# Shaping a minibinder for an archaeal HD domain protein

A tyrosine on one of the target's helices, with a glutamate and an aspartate from the binder resting against it, marks this charge-rich site. The target is an HD domain-containing protein from Archaea, and the binder is a helical miniprotein of 71 residues. All structures and binding effects here are computed predictions, not laboratory measurements.

Target sequence: MNLTEFVKPLYKDKDSMHDFSHILRIRKRVSELKKNYSVDEGKLEFLIYFHGLKDYVKKNEKKIVSMGFPKEWINALYRHTKNPKSVEEKIVCDANSLDNVGKSGLKKCIEYGKSIGRSEEESVKYFKKEVKRIKFYTKEGKLIGNEL

Starting binder sequence: MTLKELVAKVEEAEKNGKPLSYKELREAMKEAFQAENAELREKLLDVLESFDDDMLTEEAVEKLKEINAKQ

Modelled complex:
């Protein structure tokens, strides 16, 4: 099954920061972060492509299982951004967090703020606060995050 | 709409068996964020950002009800 063809239409109603382009950026970061880890590639691919589709997956769990994705991976999806457990969850969590730091993260935060009526000043203040709260779960995520 | 009005709308939708869609809830939270004072705006922003990134709709609703109850 081609996961891109399956999930891409499901992202069409997402805002520009959380649409399919965000998934592609996460995928690129995951390819960097996974190099020193033994990972289940199938689980990793599932977590990347379904990252922003928790509501869809929740409503369609039987269908997702029938497509060959274990219930365990579905449960991992629900927790991976709040309390990642496995190495795959930690890698995707860090990849997502890296999209939110540095100069590009600031630009994203300001653009998102405009879309919800937040002033640029409020956006910069929020960004600085959120960057300090971000936790990285992999050594590589911490190193890259600190350099950004 | 205010946060109080948003929560009332969500509760009415649940009562009627027709929960708000992702889009409807997102737009309502955006309106509440724009309408509220600085302290409440920050709490609403935390929910809205989480909702847009990966939070389940039912989790977002529960957080909104919690914030409203403390007002």
């Amino acid at each position: 099954m081609n996961l891109t063809e399956f999930v891409k239409p499901l992202y069409k109603d997402k805002d520009s920061m959380h649409d399919f382009s965000h998934i592609l950026r996460i995928r690129k970061r995951v390819s960097e972060l996974k190099k020193n880890y033994s990972v289940d590639e199938g689980k990793l691919e599932f977590l990347i492509y379904f990252h922003g589709l928790k509501d869809y997956v929740k409503k369609n769990e039987k269908k997702i299982v029938s497509m060959g994705f274990p219930k365990e991976w579905i449960n991992a999806l629900y927790r991976h951004t709040k309390n990642p457990k496995s190495v795959e969850e930690k890698i995707v969590c860090d990849a997502n967090s890296l999209d939110n730091v540095g100069k590009s993260g600031l630009k994203k935060c300001i653009e998102y703020g405009k879309s919800i009526g937040r002033s640029e000043e409020e956006s910069v203040k929020y960004f600085k606060k959120e960057v300090k709260r971000i936790k990285f779960y992999t050594k590589e995520g911490k190193l890259i995050g600190n350099e950004l | 709409m205010t946060l109080k009005e948003l929560v009332a709308k969500v509760e009415e939708a649940e009562k009627n068996g027709k929960p708000l869609s992702y889009k409807e809830l997102r737009e309502a939270m955006k309106e509440a964020f724009q309408a509220e004072n600085a302290e409440l705006r920050e709490k609403l922003l935390d929910v809205l950002e989480s909702f847009d990134d990966d939070m389940l709709t039912e989790e977002a609703v529960e957080k909104l009800k919690e914030i409203n109850a403390k007002q």

Each step edits the parent sequence, meaning the best design so far, and is compared with it.

## Helix 2 and the flanking contacts

Consider R26→P. Does it raise, lower, or preserve predicted binding? It lowers it. In helix 2, the binder's R26 only grazes target D15, Y112, S115 and I116, yet the variant cannot be placed reliably on the target. Proline probably disturbs the helix itself.

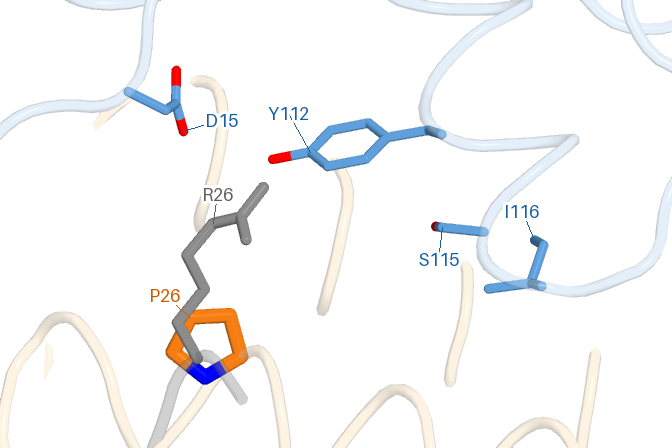
R26→P near target D15, Y112, S115 and I116, with the old side chain gray, the new one orange and target residues blue. Each close-up shows one of several predicted models, with close polar atoms joined by dashes; only those that persist from model to model count as bonds in the text.

Could R41→A with T57→S give the binder a tighter hold? No, the modelled hold is looser. In the parent sequence, R41 in helix 3 forms a salt bridge with target E122, and T57 in helix 4 hydrogen-bonds to target D55. No dependable bound structure emerges. Serine keeps a hydroxyl, so the lost charge is the likelier cause.

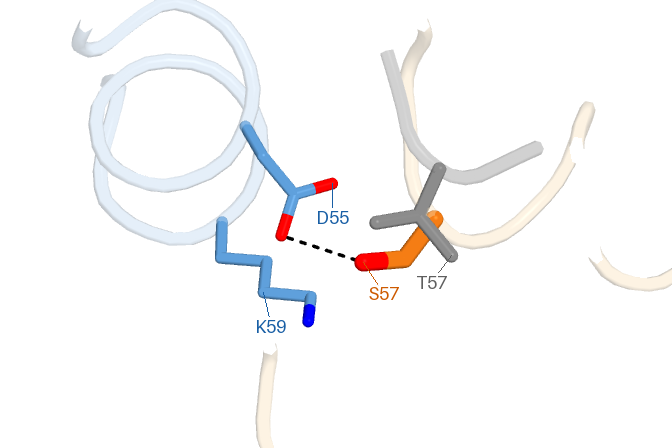
T57→S beside target D55 and K59.

True or false: R41→Y with D54→E would cost the binder some binding. True, binding is predicted to fall. Tyrosine lacks the charge that pairs with target E122, while glutamate lengthens the binder's loop residue that bridges to target K54. With the variant's placement uncertain, either could be responsible.

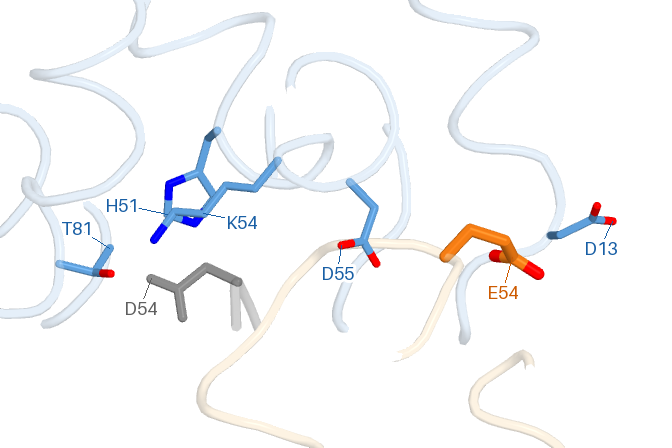
D54→E, overlaid on the parent's pose, near target H51, K54, D55 and T81.

Is K30→Y with F33→L a gain or a loss for binding? Seemingly a loss, by prediction. Both original helix 2 residues lie against target I116; K30 also hydrogen-bonds to the backbone of target S115, and F33 touches target R118. The new side chains may fit poorly here, but no trustworthy complex shows how.

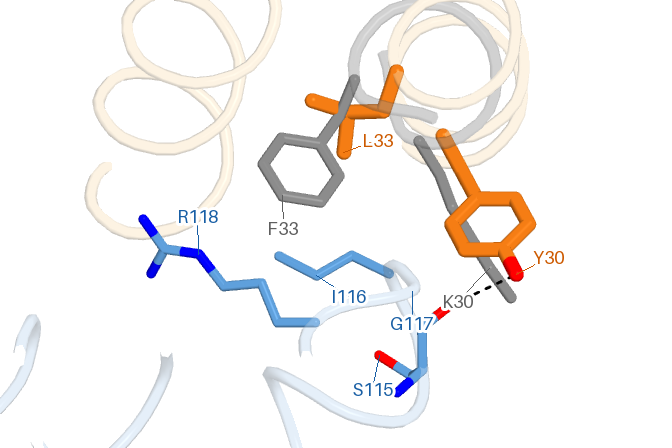
K30→Y and F33→L beside target S115, I116, G117 and R118.

## Polar partners along helices 2, 3 and 4

If we make Y22→R, D53→N and T57→S, do we lose affinity? No, we are predicted to gain it. In helix 2, R22 turns a faint contact with target D55 into a salt bridge, despite lying near the positive target K14. In helix 3, N53 stays against target H18 and switches its hydrogen bond from target N96 to H51. S57 keeps threonine's bonds to target D55. The new bridge may help, though no edit is isolated. All three join the parent sequence.

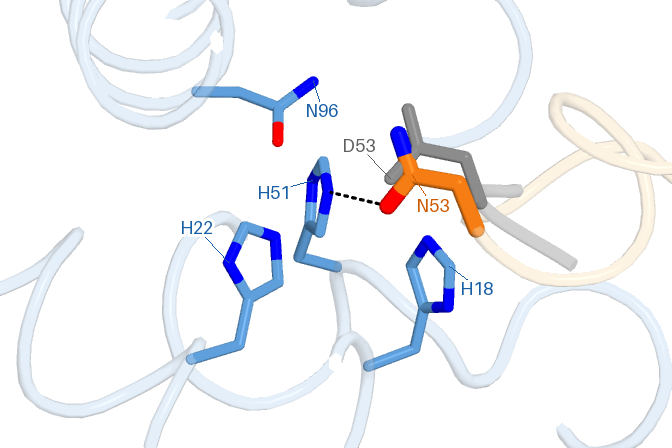
D53→N among target H18, H22, H51 and N96.

Consider L45→S with E58→D. Do they raise, lower, or preserve binding? They raise it greatly in the model. In helix 3, leucine's packing against target R118 and Y126 gives way to a serine hydrogen bond to R118, and binder E49 gains a salt bridge to that arginine. In helix 4, D58 keeps the bridge to target K58. A small polar residue may leave R118 better placed for pairing, though the credit is shared. Both edits are kept.

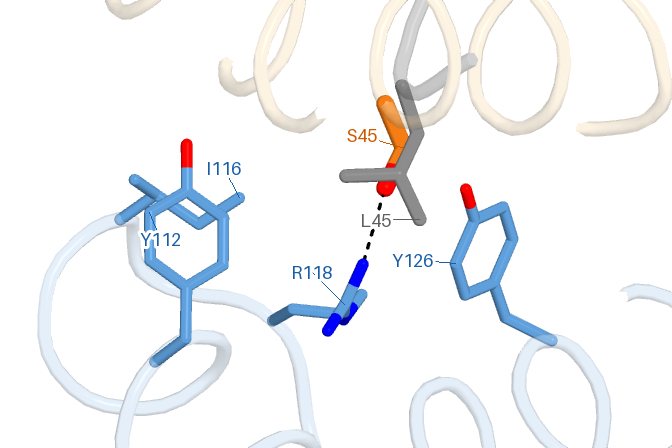
L45→S near target Y112, I116, R118 and Y126.

Could Q34→E tighten the hold? No, the predicted hold is much looser. Q34 in helix 2 hydrogen-bonds to the backbone of target I116, whereas glutamate hardly reaches that residue, and binder F33 loses its I116 contact too. The likely reason is that an amide can donate a hydrogen bond to a backbone carbonyl and a carboxylate cannot.

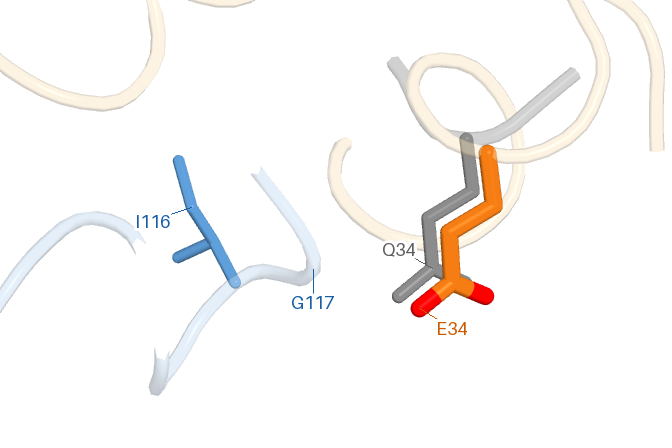
Q34→E beside target I116 and G117.

True or false: F33→Y, R41→M and E49→K together would cost binding. True, and the computed loss is large. Y33 trades packing on target R118 for a hydrogen bond to it. M41 holds nothing steadily, giving up arginine's bonds to target E122 and the G117 backbone. In helix 3, K49 bridges to target E130 instead of R118. These new bonds apparently fail to replace the old charge pairs.

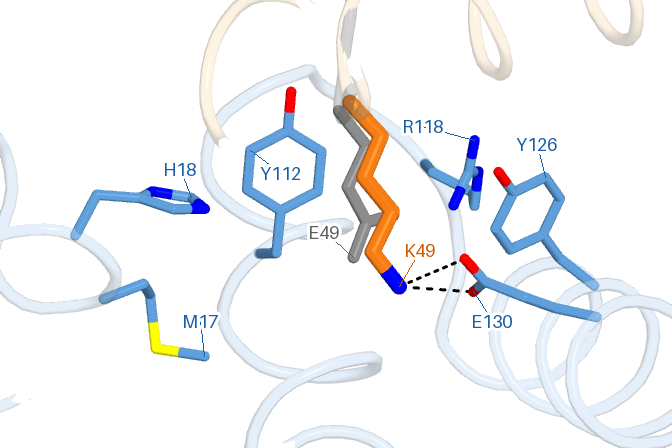
E49→K among target H18, Y112, R118, Y126 and E130.

## The binder's loop and the helices before it

Would you call E42→Q with D54→R a gain or a loss? A large loss, the prediction suggests. Binder E42 in helix 3 pairs with target K129, while binder D54 pairs with target K54 and hydrogen-bonds to target T81. Neutralizing one acid and reversing the other plausibly breaks both bridges, although the variant's position is unresolved.

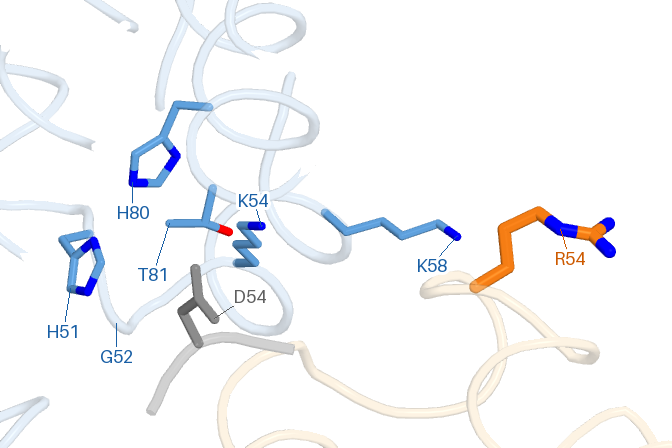
D54→R, overlaid on the parent's pose, near target H51, K54, K58 and T81.

If we make L48→I and L56→F, do we lose affinity? Yes, predicted affinity falls. I48 in helix 3 still touches target I116 but lacks leucine's backbone hydrogen bond to target Y112. In the loop, F56 meets the same target residues as leucine: K54, D55, K58 and Y78. Binder D54 loses its salt bridge, so the added bulk may be shifting the loop.

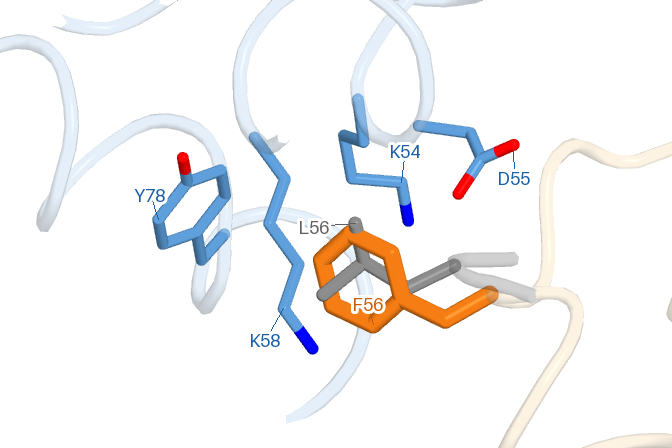
L56→F beside target K54, D55, K58 and Y78.

Consider R41→A alone. Does it raise, lower, or preserve binding? It lowers predicted binding sharply. Alanine makes no lasting contact, forfeiting the bridge to target E122 and the hydrogen bond to the target G117 backbone. Binder F33 and Q34 also lose their links to target I116. The arginine seems to anchor this edge, consistent with the earlier losses involving alanine, tyrosine and methionine.

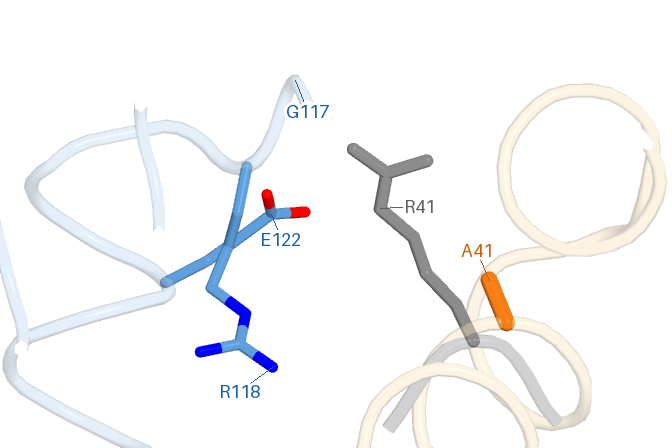
R41→A near target G117, R118 and E122.

Could R22→L, S45→N and D52→N give a tighter hold? No, a far looser one is expected. Leucine cannot bridge to target D55, and asparagine enlarges the residue beside target R118. D52 in helix 3 touches target H18 and hydrogen-bonds to target Y112; removing its charge might ease repulsion from target D15, but no benefit shows. Lacking a credible complex, we cannot apportion the loss.

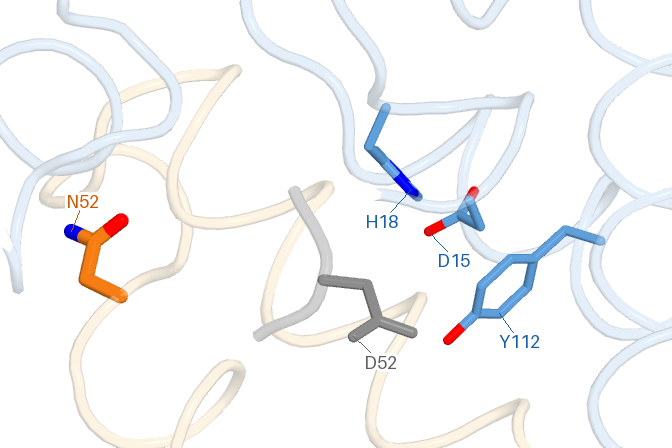
D52→N, overlaid on the parent's pose, near target D15, H18 and Y112.

True or false: K30→A, F33→Y and L56→I would cost binding. True, the model loses a great deal. A30 drops lysine's contacts with target S115 and I116, Y33 touches I116 but no longer target R118, and I56 leaves target D55 and K58. Binder D46 also loses its bridge to target R133. The damage looks distributed.

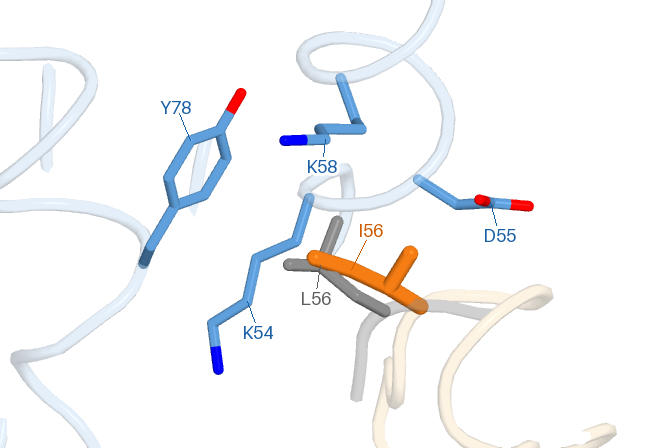
L56→I beside target K54, D55, K58 and Y78.

In your view, is D54→L a gain or a loss? Seemingly a heavy loss in predicted binding. The binder's aspartate nestles against target H51, K54 and T81. Leucine is similar in shape but can form neither the salt bridge nor the hydrogen bond, and the variant finds no convincing position. This spot appears to need the acid's polar chemistry.

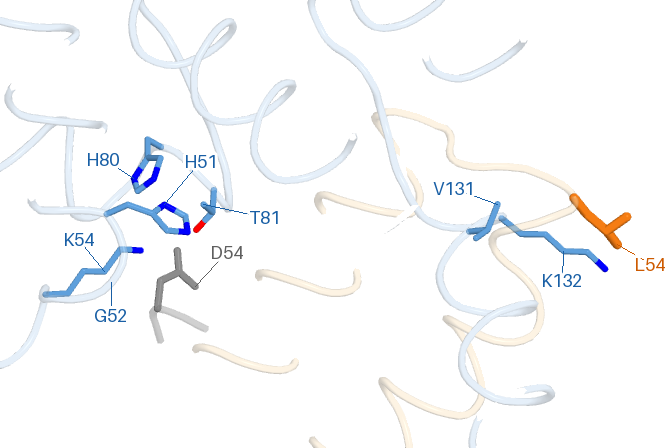
D54→L, overlaid on the parent's pose, near target H51, G52, K54, H80 and T81.

If we make D46→Q and D52→F, do we lose affinity? Yes, computed affinity falls steeply. D46 in helix 3 bonds to target Y126 and R133, and D52 to target Y112. Each lies near a target acid, E130 and D15 respectively, but their bonds may outweigh that repulsion. Phenylalanine may also crowd the site; the variant's placement is too doubtful to tell.

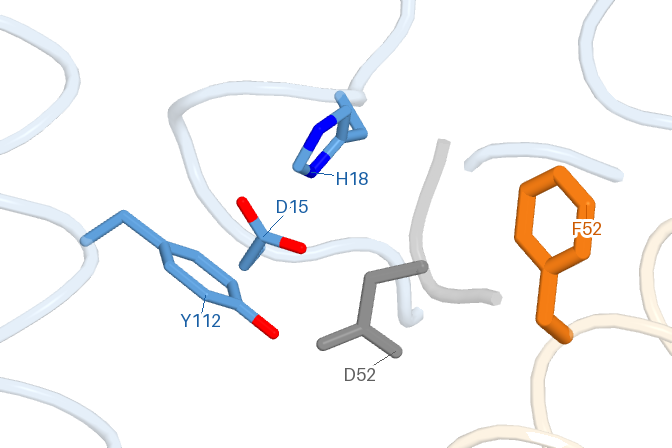
D52→F, overlaid on the parent's pose, near target D15, H18 and Y112.

Consider L56→A. Does it raise, lower, or preserve binding? It raises predicted binding substantially. Leucine touches target K54, D55, K58 and Y78, whereas alanine keeps only K58. Farther away, binder S45 gains contact with target Y126. The contacts alone do not explain the gain, but less bulk may let the binder settle better, which fits the losses involving phenylalanine and isoleucine. A56 enters the parent sequence.

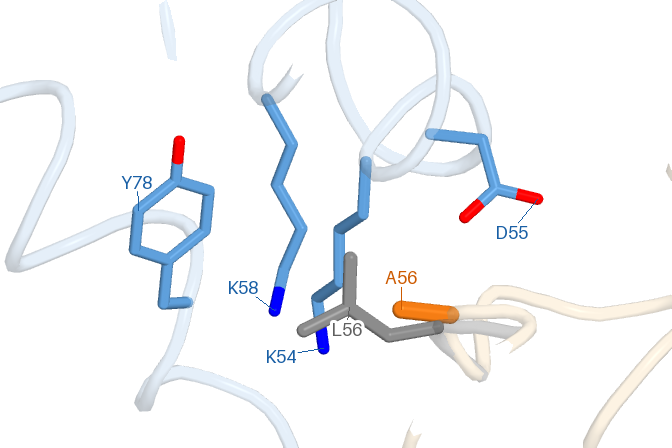
L56→A beside target K54, D55, K58 and Y78.

## The surroundings of target R118 and T81

Could F33→Y with D54→T tighten the hold? No, the modelled hold loosens. Y33 stays against target R118 and adds a hydrogen bond to target E122. T54 still touches target H51 and T81, but loses the bridge to target K54 and the hydrogen bond to T81. Binder E49 also loses its bridge to R118. The missing charge pairs probably outweigh the new bond.

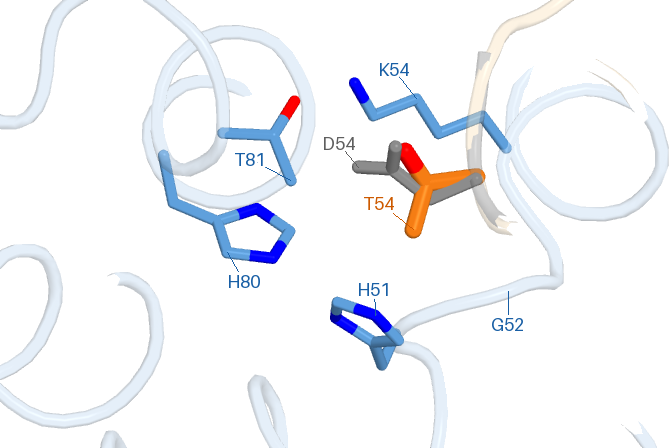
D54→T among target H51, G52, K54, H80 and T81.

True or false: S45→T would cost binding. False; predicted binding stays about the same. Threonine keeps the hydrogen bond to target R118 and packs against that arginine instead of target Y126. Either small hydroxyl side chain seems to serve, and the parent sequence retains serine.

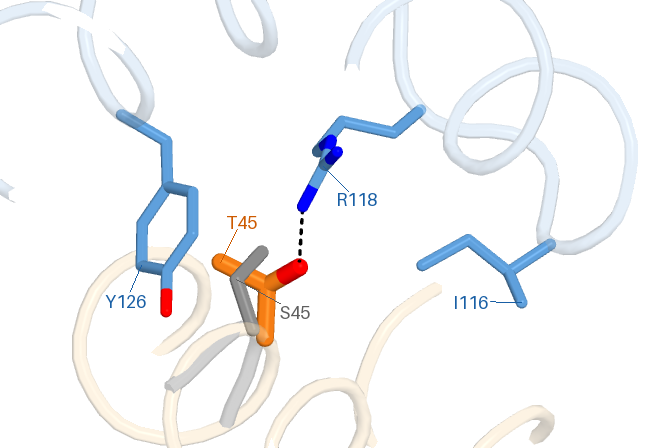
S45→T near target I116, R118 and Y126.

## What this target wants

The best design carries Y22→R, L45→S, D53→N, L56→A, T57→S and E58→D, and is predicted to bind far better than the start.

Final binder sequence: MTLKELVAKVEEAEKNGKPLSRKELREAMKEAFQAENAELREKLSDVLESFDNDMASDEAVEKLKEINAKQ

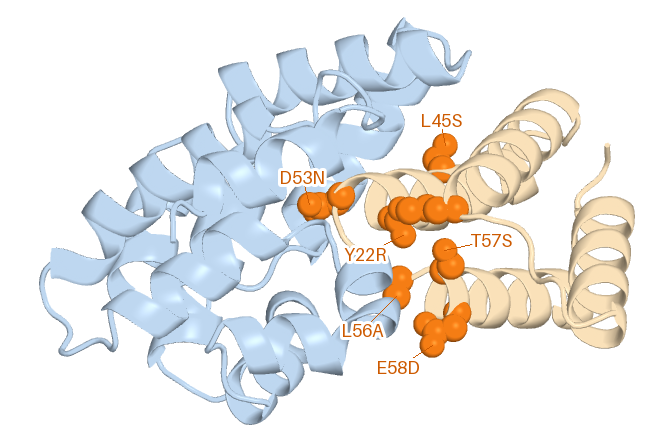
The final complex, with the target pale blue, the binder pale orange and side chains that differ from the start as orange spheres.

Single edits give the clearest guidance. The predictions favor arginine at binder position 41 for target E122, glutamine at 34 for the target I116 backbone, aspartate at 54 for target K54 and T81, alanine over leucine at 56, and serine or threonine at 45 beside target R118.

With less certainty, since they were edited in groups, the predictions favor binder acids at 42, 46, 49 and 58, facing target K129, R133, R118 and K58 respectively. They also support binder R22 and S57 at target D55, D52 and N53 around target H18, and K30, F33 and L48 along target S115 to R118.

The models argue against proline at binder position 26, an acid at 34, stripping the charge from 41 or 54, and bulk at 56. Overall, they favor matched charges and well-placed hydrogen bonds over extra hydrophobic surface.